# Mutations in a minibinder against an AbiEi family antitoxin

The target is a type IV toxin-antitoxin system AbiEi family antitoxin from Gammaproteobacteria.

Target sequence: MSRGLGAIHIWIEHYRTVLRPKLGGIRLVAPGDWREIPLTPNDYWGGEVAADELTRYLQPYELQLFTFEPLQKKLALLKAKPDPAGRLWLVPAFWGKGLDININAKALLAVAELLASSDSRNKEVAELINEQYLHLKILPETRV

Starting binder sequence: MSEEEKKKKLTPEEKKRLQHQLSINVLQFKIPIESEISPETKEEVIRKIIEEAADYLSKIQVKEAKKIAKAEFKKTGSIAAVIEALKKFVEEQ

Here is the predicted structure of the unmutated complex.
Amino acid sequence: MSRGLGAIHIWIEHYRTVLRPKLGGIRLVAPGDWREIPLTPNDYWGGEVAADELTRYLQPYELQLFTFEPLQKKLALLKAKPDPAGRLWLVPAFWGKGLDININAKALLAVAELLASSDSRNKEVAELINEQYLHLKILPETRV
Amino acid sequence: MSEEEKKKKLTPEEKKRLQHQLSINVLQFKIPIESEISPETKEEVIRKIIEEAADYLSKIQVKEAKKIAKAEFKKTGSIAAVIEALKKFVEEQ
Repeated sequence: MSRGLGAIHIWIEHYRTVLRPKLGGIRLVAPGDWREIPLTPNDYWGGEVAADELTRYLQPYELQLFTFEPLQKKLALLKAKPDPAGRLWLVPAFWGKGLDININAKALLAVAELLASSDSRNKEVAELINEQYLHLKILPETRV
Repeated sequence: MSEEEKKKKLTPEEKKRLQHQLSINVLQFKIPIESEISPETKEEVIRKIIEEAADYLSKIQVKEAKKIAKAEFKKTGSIAAVIEALKKFVEEQ
């Protein structure tokens, strides 16, 4: 039973069910160390990498890299092999290029992706991000 | 009269927390989702934003916030515009 959910729950559900399936992008074989992936100012970590950068609590496994760069250019630079089961998800950035992706926007994007997963560890990390950055009612509460 | 029925002055900390909530809520709709949401769903989002804000507001202030939100949504159809109007309202409390 859900109660006390804030407006962000509607956005998170919309992200999971509508926006995320439309993001497109390319799955790639991930490198051994995501920190060695060359980034430009048009690249933004999401998901578990963003969560690790925000909390230092989770070791990233699934890698979500948003980019405003053309994907074919990124593929050539990364020299990465496409793989539908790949852990690196290279995603066209879906927000306006002029939008300031500050720490709160990074936190919101990370929480949305973590909650789209079925991994209970990701739910815990999403709660930590909310406690530290967002302070919103993002998860169902059980009344005693 | 209960304290919930009286207009109250928000402390600086309460304003900061509520402005933060509103800023996060507007941010999620600047990440391009707003055009994908039906007007009915936008109205539900607005109701929930005000419900969240009610932790910091008296009943009279909640009624005024609802009135402001309804007028702005009728005018613009935009959650972002509604949230900006609510941020102005909150700053005046």

All structures and outcomes here are computational predictions, and none has been tested experimentally.

## Step 1: p.Ile24Val

Benchmarked against the starting design, p.Ile24Val ranks about equally for predicted binding. In the binder's first helix, Ile24 rests against target Asn104, Leu134 and Leu136. The shorter valine loses Asn104 but keeps both leucines, which may suffice. The starting design remains the incumbent.

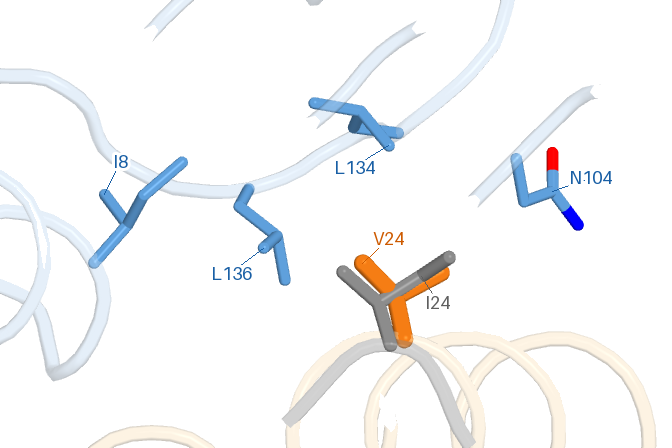
The p.Ile24Val site with target Asn104, Leu134 and Leu136, the old side chain gray, the new orange and the target's residues blue. These views use one predicted model apiece and draw its polar contacts as dashes; only those that persist from model to model count as bonds in the text.

## Step 2: p.His20Ser/p.Leu27Met/p.Glu44Gln

With p.His20Ser/p.Leu27Met/p.Glu44Gln, the binder is predicted to grip the target worse. Originally, His20 hydrogen-bonds to the backbone of target Tyr133 and Leu134, Leu27 meets target Asn104 and Ala105, and Glu44, in the second helix, touches target Ile10. The variant cannot be placed reliably, no single mutation can be blamed, and all are dropped.

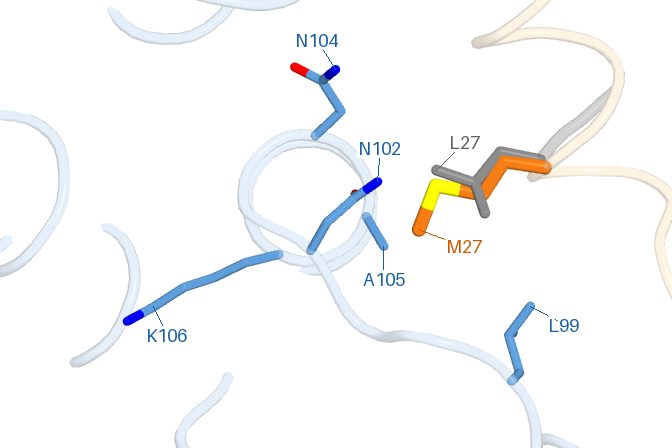
The p.Leu27Met site, laid onto the earlier design's pose, with target Asn104 and Ala105.

## Step 3: p.Asp55Gly

Probably, p.Asp55Gly leaves the binder binding just as tightly in the model. Glycine removes a salt bridge between the second helix and target Lys137, while binder Lys48 gains a hydrogen bond to the backbone of target Ser2. The bridge may contribute little, or its loss may be offset. The incumbent stands.

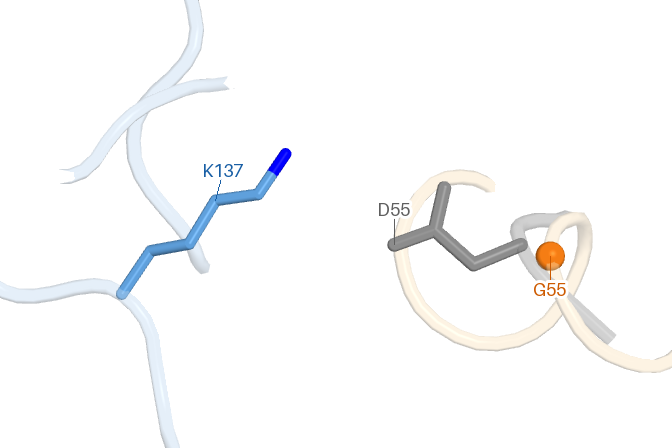
The p.Asp55Gly site with target Lys137.

## Step 4: p.His20Phe

What p.His20Phe does to predicted binding is reduce it. Histidine lies against target His135 and hydrogen-bonds to the neighbouring backbone, whereas phenylalanine offers a ring without donor or acceptor. No dependable binding mode emerges, suggesting that those hydrogen bonds help anchor the first helix. His20 stays.

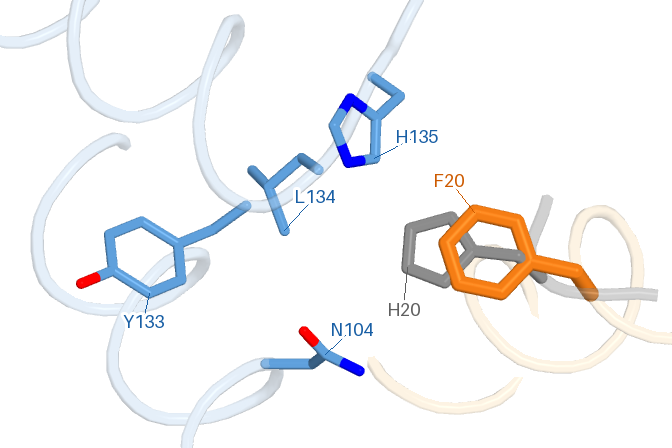
The p.His20Phe site with target Tyr133, Leu134 and His135.

## Step 5: p.Gln21His/p.Ile24Met/p.Glu36Gly

Benchmarked against the incumbent, p.Gln21His/p.Ile24Met/p.Glu36Gly ranks lower for predicted binding. Beforehand, Gln21 grazes target Leu136, Ile24 sits against the same leucine, and the loop residue Glu36 forms a salt bridge with target Lys22. The variant's placement is too uncertain to reveal new contacts or separate the causes, and it is discarded.

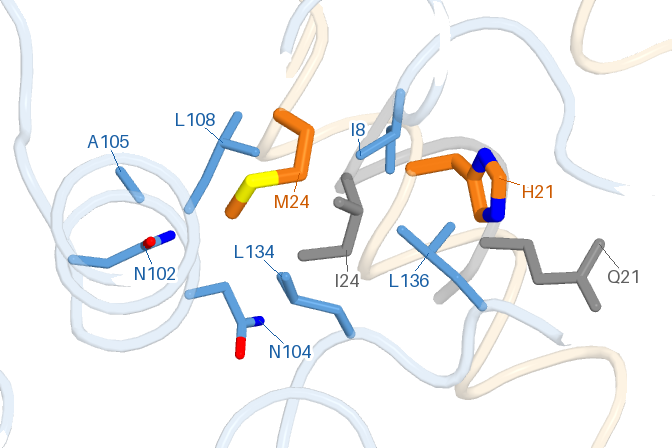
The p.Ile24Met and p.Gln21His sites with target Asn104, Leu134 and Leu136.

## Step 6: p.Gln28Asp

With p.Gln28Asp, the modelled binder grips the target worse. Gln28, in the first helix, lies against target Trp11 and also makes a backbone hydrogen bond with it. The aspartate variant finds no reliable position, plausibly because a short, charged side chain is costly to bury in nonpolar surroundings. It is not kept.

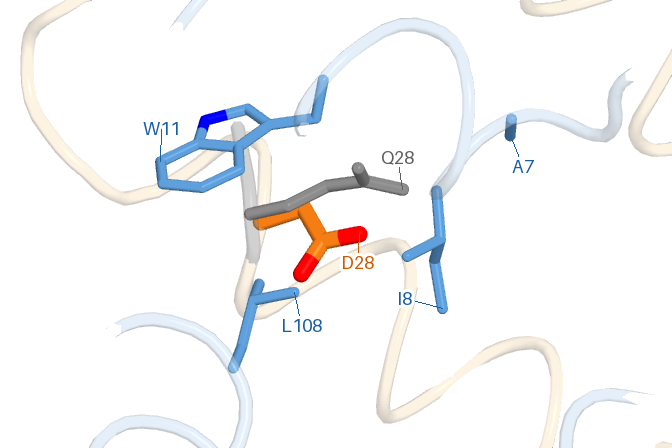
The p.Gln28Asp site with target Ala7, Ile8, Trp11 and Leu108.

## Step 7: p.Gln28Met

Probably, p.Gln28Met tightens binding in the model. Methionine preserves both interactions with target Trp11 and also reaches Ala7, Ile8 and Leu108, the last of which binder Ile24 now touches too. A flexible, unbranched, nonpolar chain seems to fit this hydrophobic site better than an amide. The variant becomes the incumbent.

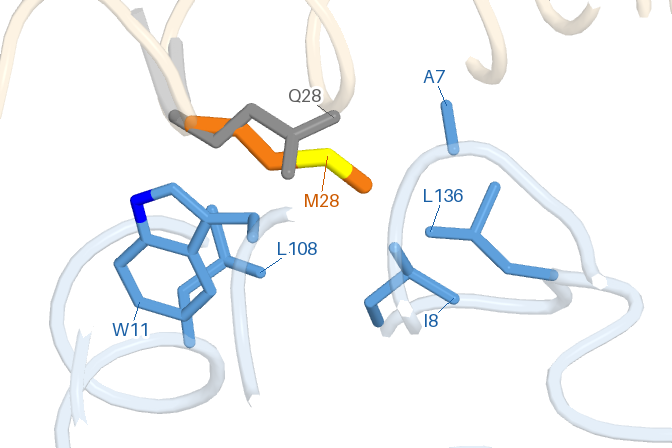
The p.Gln28Met site with target Ala7, Ile8, Trp11 and Leu108.

## Step 8: p.Met28Val

Relative to the incumbent, p.Met28Val reduces predicted binding. Valine still touches target Trp11 and Leu108, but loses Ala7, Ile8 and the backbone hydrogen bond. Binder Ile24 also parts from target Leu108, and Ile31 from target Ala105. A short, branched side chain apparently fits poorly, so Met28 is retained.

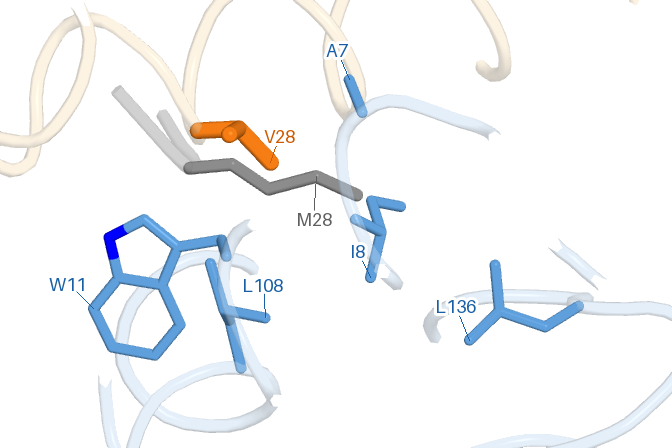
The p.Met28Val site with target Ala7, Ile8, Trp11 and Leu108.

## Step 9: p.Pro32Ile

Benchmarked against the incumbent, p.Pro32Ile ranks far higher for predicted binding. In the loop after the first helix, proline touches target Trp11 and Leu19; isoleucine keeps both and adds His14. Its larger aliphatic chain may cover this patch more fully, outweighing binder Lys48's lost contact with target Leu5. The mutation is carried forward.

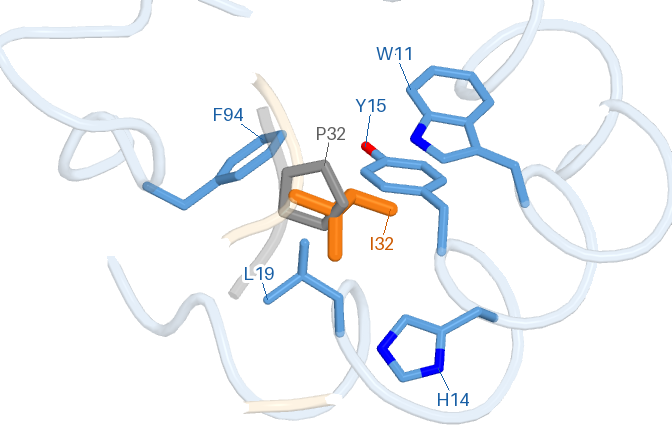
The p.Pro32Ile site with target Trp11, His14, Tyr15 and Leu19.

## Step 10: p.Leu27Ala/p.Met28Val/p.Ile32Phe

With p.Leu27Ala/p.Met28Val/p.Ile32Phe, the predicted grip is far worse. Ala27 only brushes target Ala105 and Leu108, where leucine sat firmly. Val28 lacks methionine's backbone hydrogen bond, and Phe32 exchanges target His14 and Leu19 for Phe94 and Leu109. Valine was already unfavourable alone, but each mutation's share here is unresolved. None is adopted.

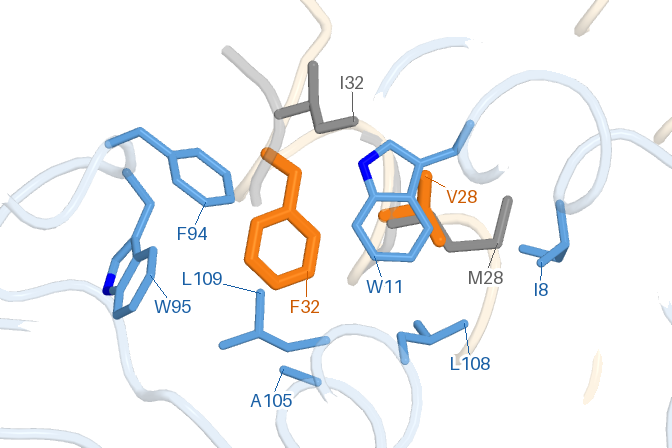
The p.Ile32Phe and p.Met28Val sites with target Trp11, Phe94, Leu108 and Leu109.

## Step 11: p.Ile31Val

Probably, p.Ile31Val leaves the binder binding much less tightly in the model. At the end of the first helix, Ile31 contacts target Trp11, Phe94, Leu99, Ala105 and Leu108. Valine keeps Phe94 and Leu99 and gains Trp95, but loses the rest. Isoleucine's extra carbon seems necessary to span this hydrophobic pocket, and Ile31 stays.

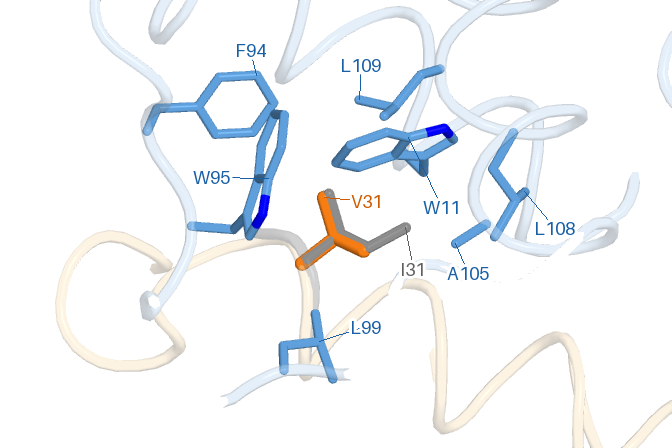
The p.Ile31Val site with target Trp11, Phe94, Leu99, Ala105 and Leu108.

## Step 12: p.Gln21Arg/p.Phe29Trp/p.Ile33Glu

What p.Gln21Arg/p.Phe29Trp/p.Ile33Glu does to predicted binding is improve it. Where glutamine only skimmed target Leu136, the longer Arg21 lies against it and hydrogen-bonds to the backbone of His135. Trp29 meets target Trp11 as phenylalanine did, and Glu33 gives up a marginal loop contact with target Phe94. Binder Ile32 also gains target Tyr15. Although credit cannot be apportioned, the combination becomes the incumbent.

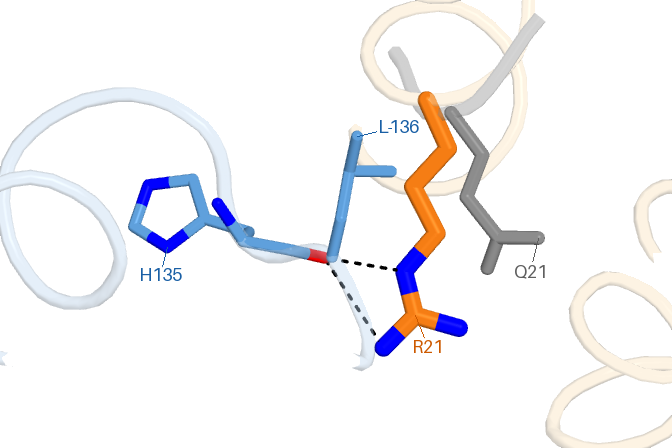
The p.Gln21Arg site with target His135 and Leu136.

## Step 13: p.Val45Arg

Benchmarked against the incumbent, p.Val45Arg ranks far lower for predicted binding. Both side chains touch target Ile10 from the second helix, but with arginine, binder Trp29, Ile32 and Ile37 lose target Trp11, Tyr15 and His14, respectively. A long, charged residue may crowd this nonpolar contact and shift the binder. Val45 is kept.

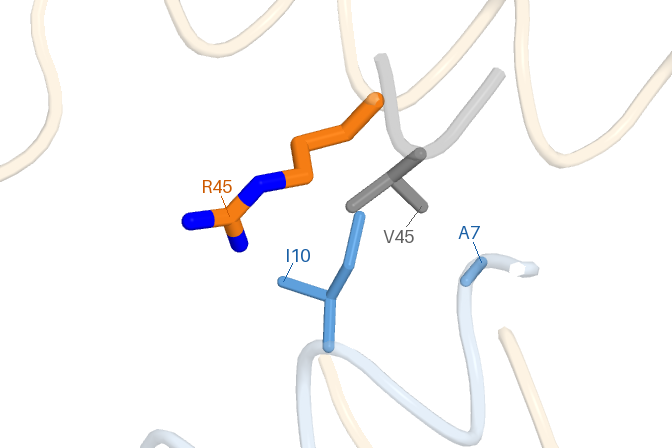
The p.Val45Arg site with target Ala7 and Ile10.

## Step 14: p.Met28Leu

With p.Met28Leu, the binder is expected to grip far worse. Leucine reproduces methionine's contacts with target Ile8, Trp11 and Leu108, so these do not explain the drop. Elsewhere, binder Arg21, Ile31 and Ile32 lose target Leu136, Ala105 and His14, respectively, hinting that branching displaces the helix. The incumbent is unchanged.

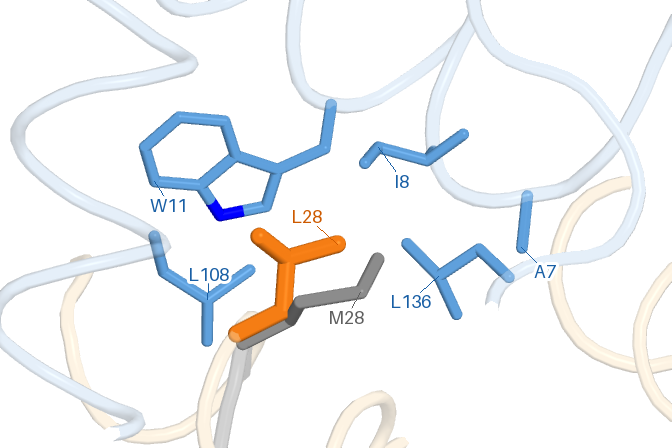
The p.Met28Leu site with target Ile8, Trp11 and Leu108.

## Step 15: p.Trp29Phe

Probably, the reversion p.Trp29Phe leaves modelled binding about as tight. Either ring rests against target Trp11, while contacts around target Ala7 and Ile10 rearrange. This suggests that the gain in step 12 owes more to Arg21, Glu33 or both. Trp29 remains in the incumbent.

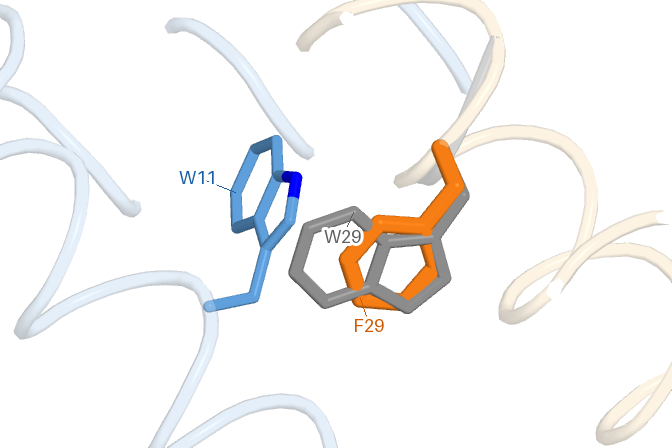
The p.Trp29Phe site with target Trp11.

## Step 16: p.Glu51Ile

The predicted effect of p.Glu51Ile on binding is essentially nothing. Neither side chain at this second-helix position makes lasting contact with the target, which probably explains why replacing a charge with a hydrophobic group matters so little. Glu51 stays.

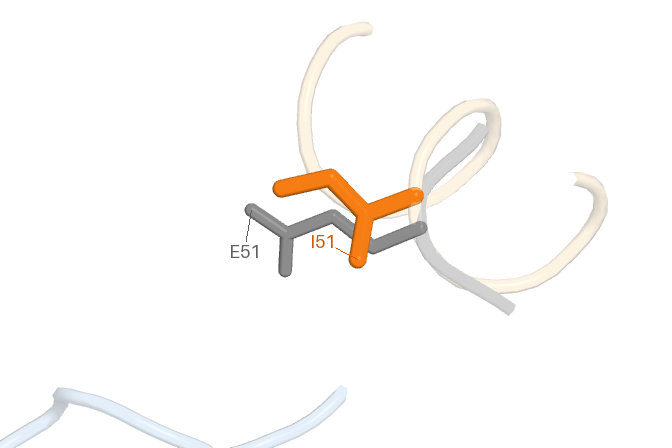
The p.Glu51Ile site, with no target residue close enough to be drawn.

## Step 17: p.Leu27Phe/p.Met28Pro/p.Glu36Pro

Benchmarked against the incumbent, p.Leu27Phe/p.Met28Pro/p.Glu36Pro ranks lower for predicted binding. Phe27 trades target Asn104 and Leu108 for Trp95, Leu99, Ile101 and Leu109. Pro28 loses target Ile8, and Pro36 drops a faint contact with target His14. Binder Arg21 also releases target His135 and Leu136. Proline may distort the first helix, but no mutation is isolated, and all are set aside.

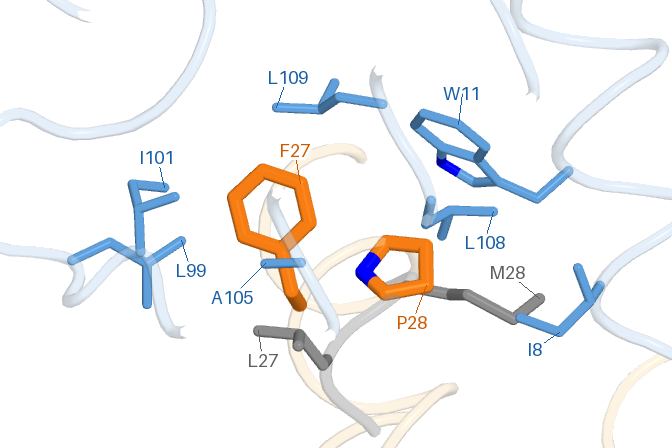
The p.Leu27Phe and p.Met28Pro sites with target Ile8, Trp11, Leu99, Ile101 and Leu109.

## The final design

The best design overall comes from step 12 and carries p.Gln21Arg/p.Gln28Met/p.Phe29Trp/p.Pro32Ile/p.Ile33Glu. It ranks far above the starting design for predicted binding, and its interface is modelled with confidence.

Final binder sequence: MSEEEKKKKLTPEEKKRLQHRLSINVLMWKIIEESEISPETKEEVIRKIIEEAADYLSKIQVKEAKKIAKAEFKKTGSIAAVIEALKKFVEEQ

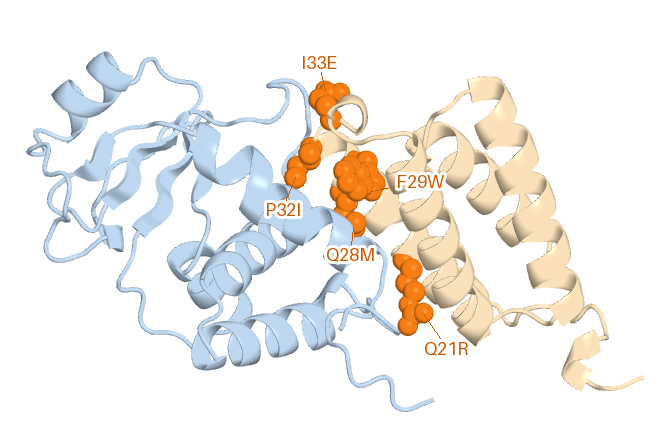
The final complex, with the target pale blue, the binder pale orange and side chains that differ from the start as orange spheres.

## What this target wants from a binder

The predictions favour closely fitted nonpolar side chains around target Trp11 and Leu108. On the binder, this means unbranched methionine at 28, isoleucine at 31, and isoleucine at 32 reaching target His14, Tyr15 and Leu19. Leu27 and Ile24 extend this surface, with valine tolerated at 24 in the starting design, and either phenylalanine or tryptophan serves at 29. Val45 supplies a compact contact with target Ile10.

The backbone from target Tyr133 to His135 appears to call for hydrogen-bonding partners: His20 and possibly Arg21, whose contribution is never tested alone. Binder positions 51 and 55 seem permissive.

The predictions disfavour phenylalanine at 20, aspartate, valine or leucine at 28, valine at 31 and arginine at 45. At the centre of this interface, shape appears to matter as much as hydrophobicity, since even conservative substitutions can sharply reduce predicted binding.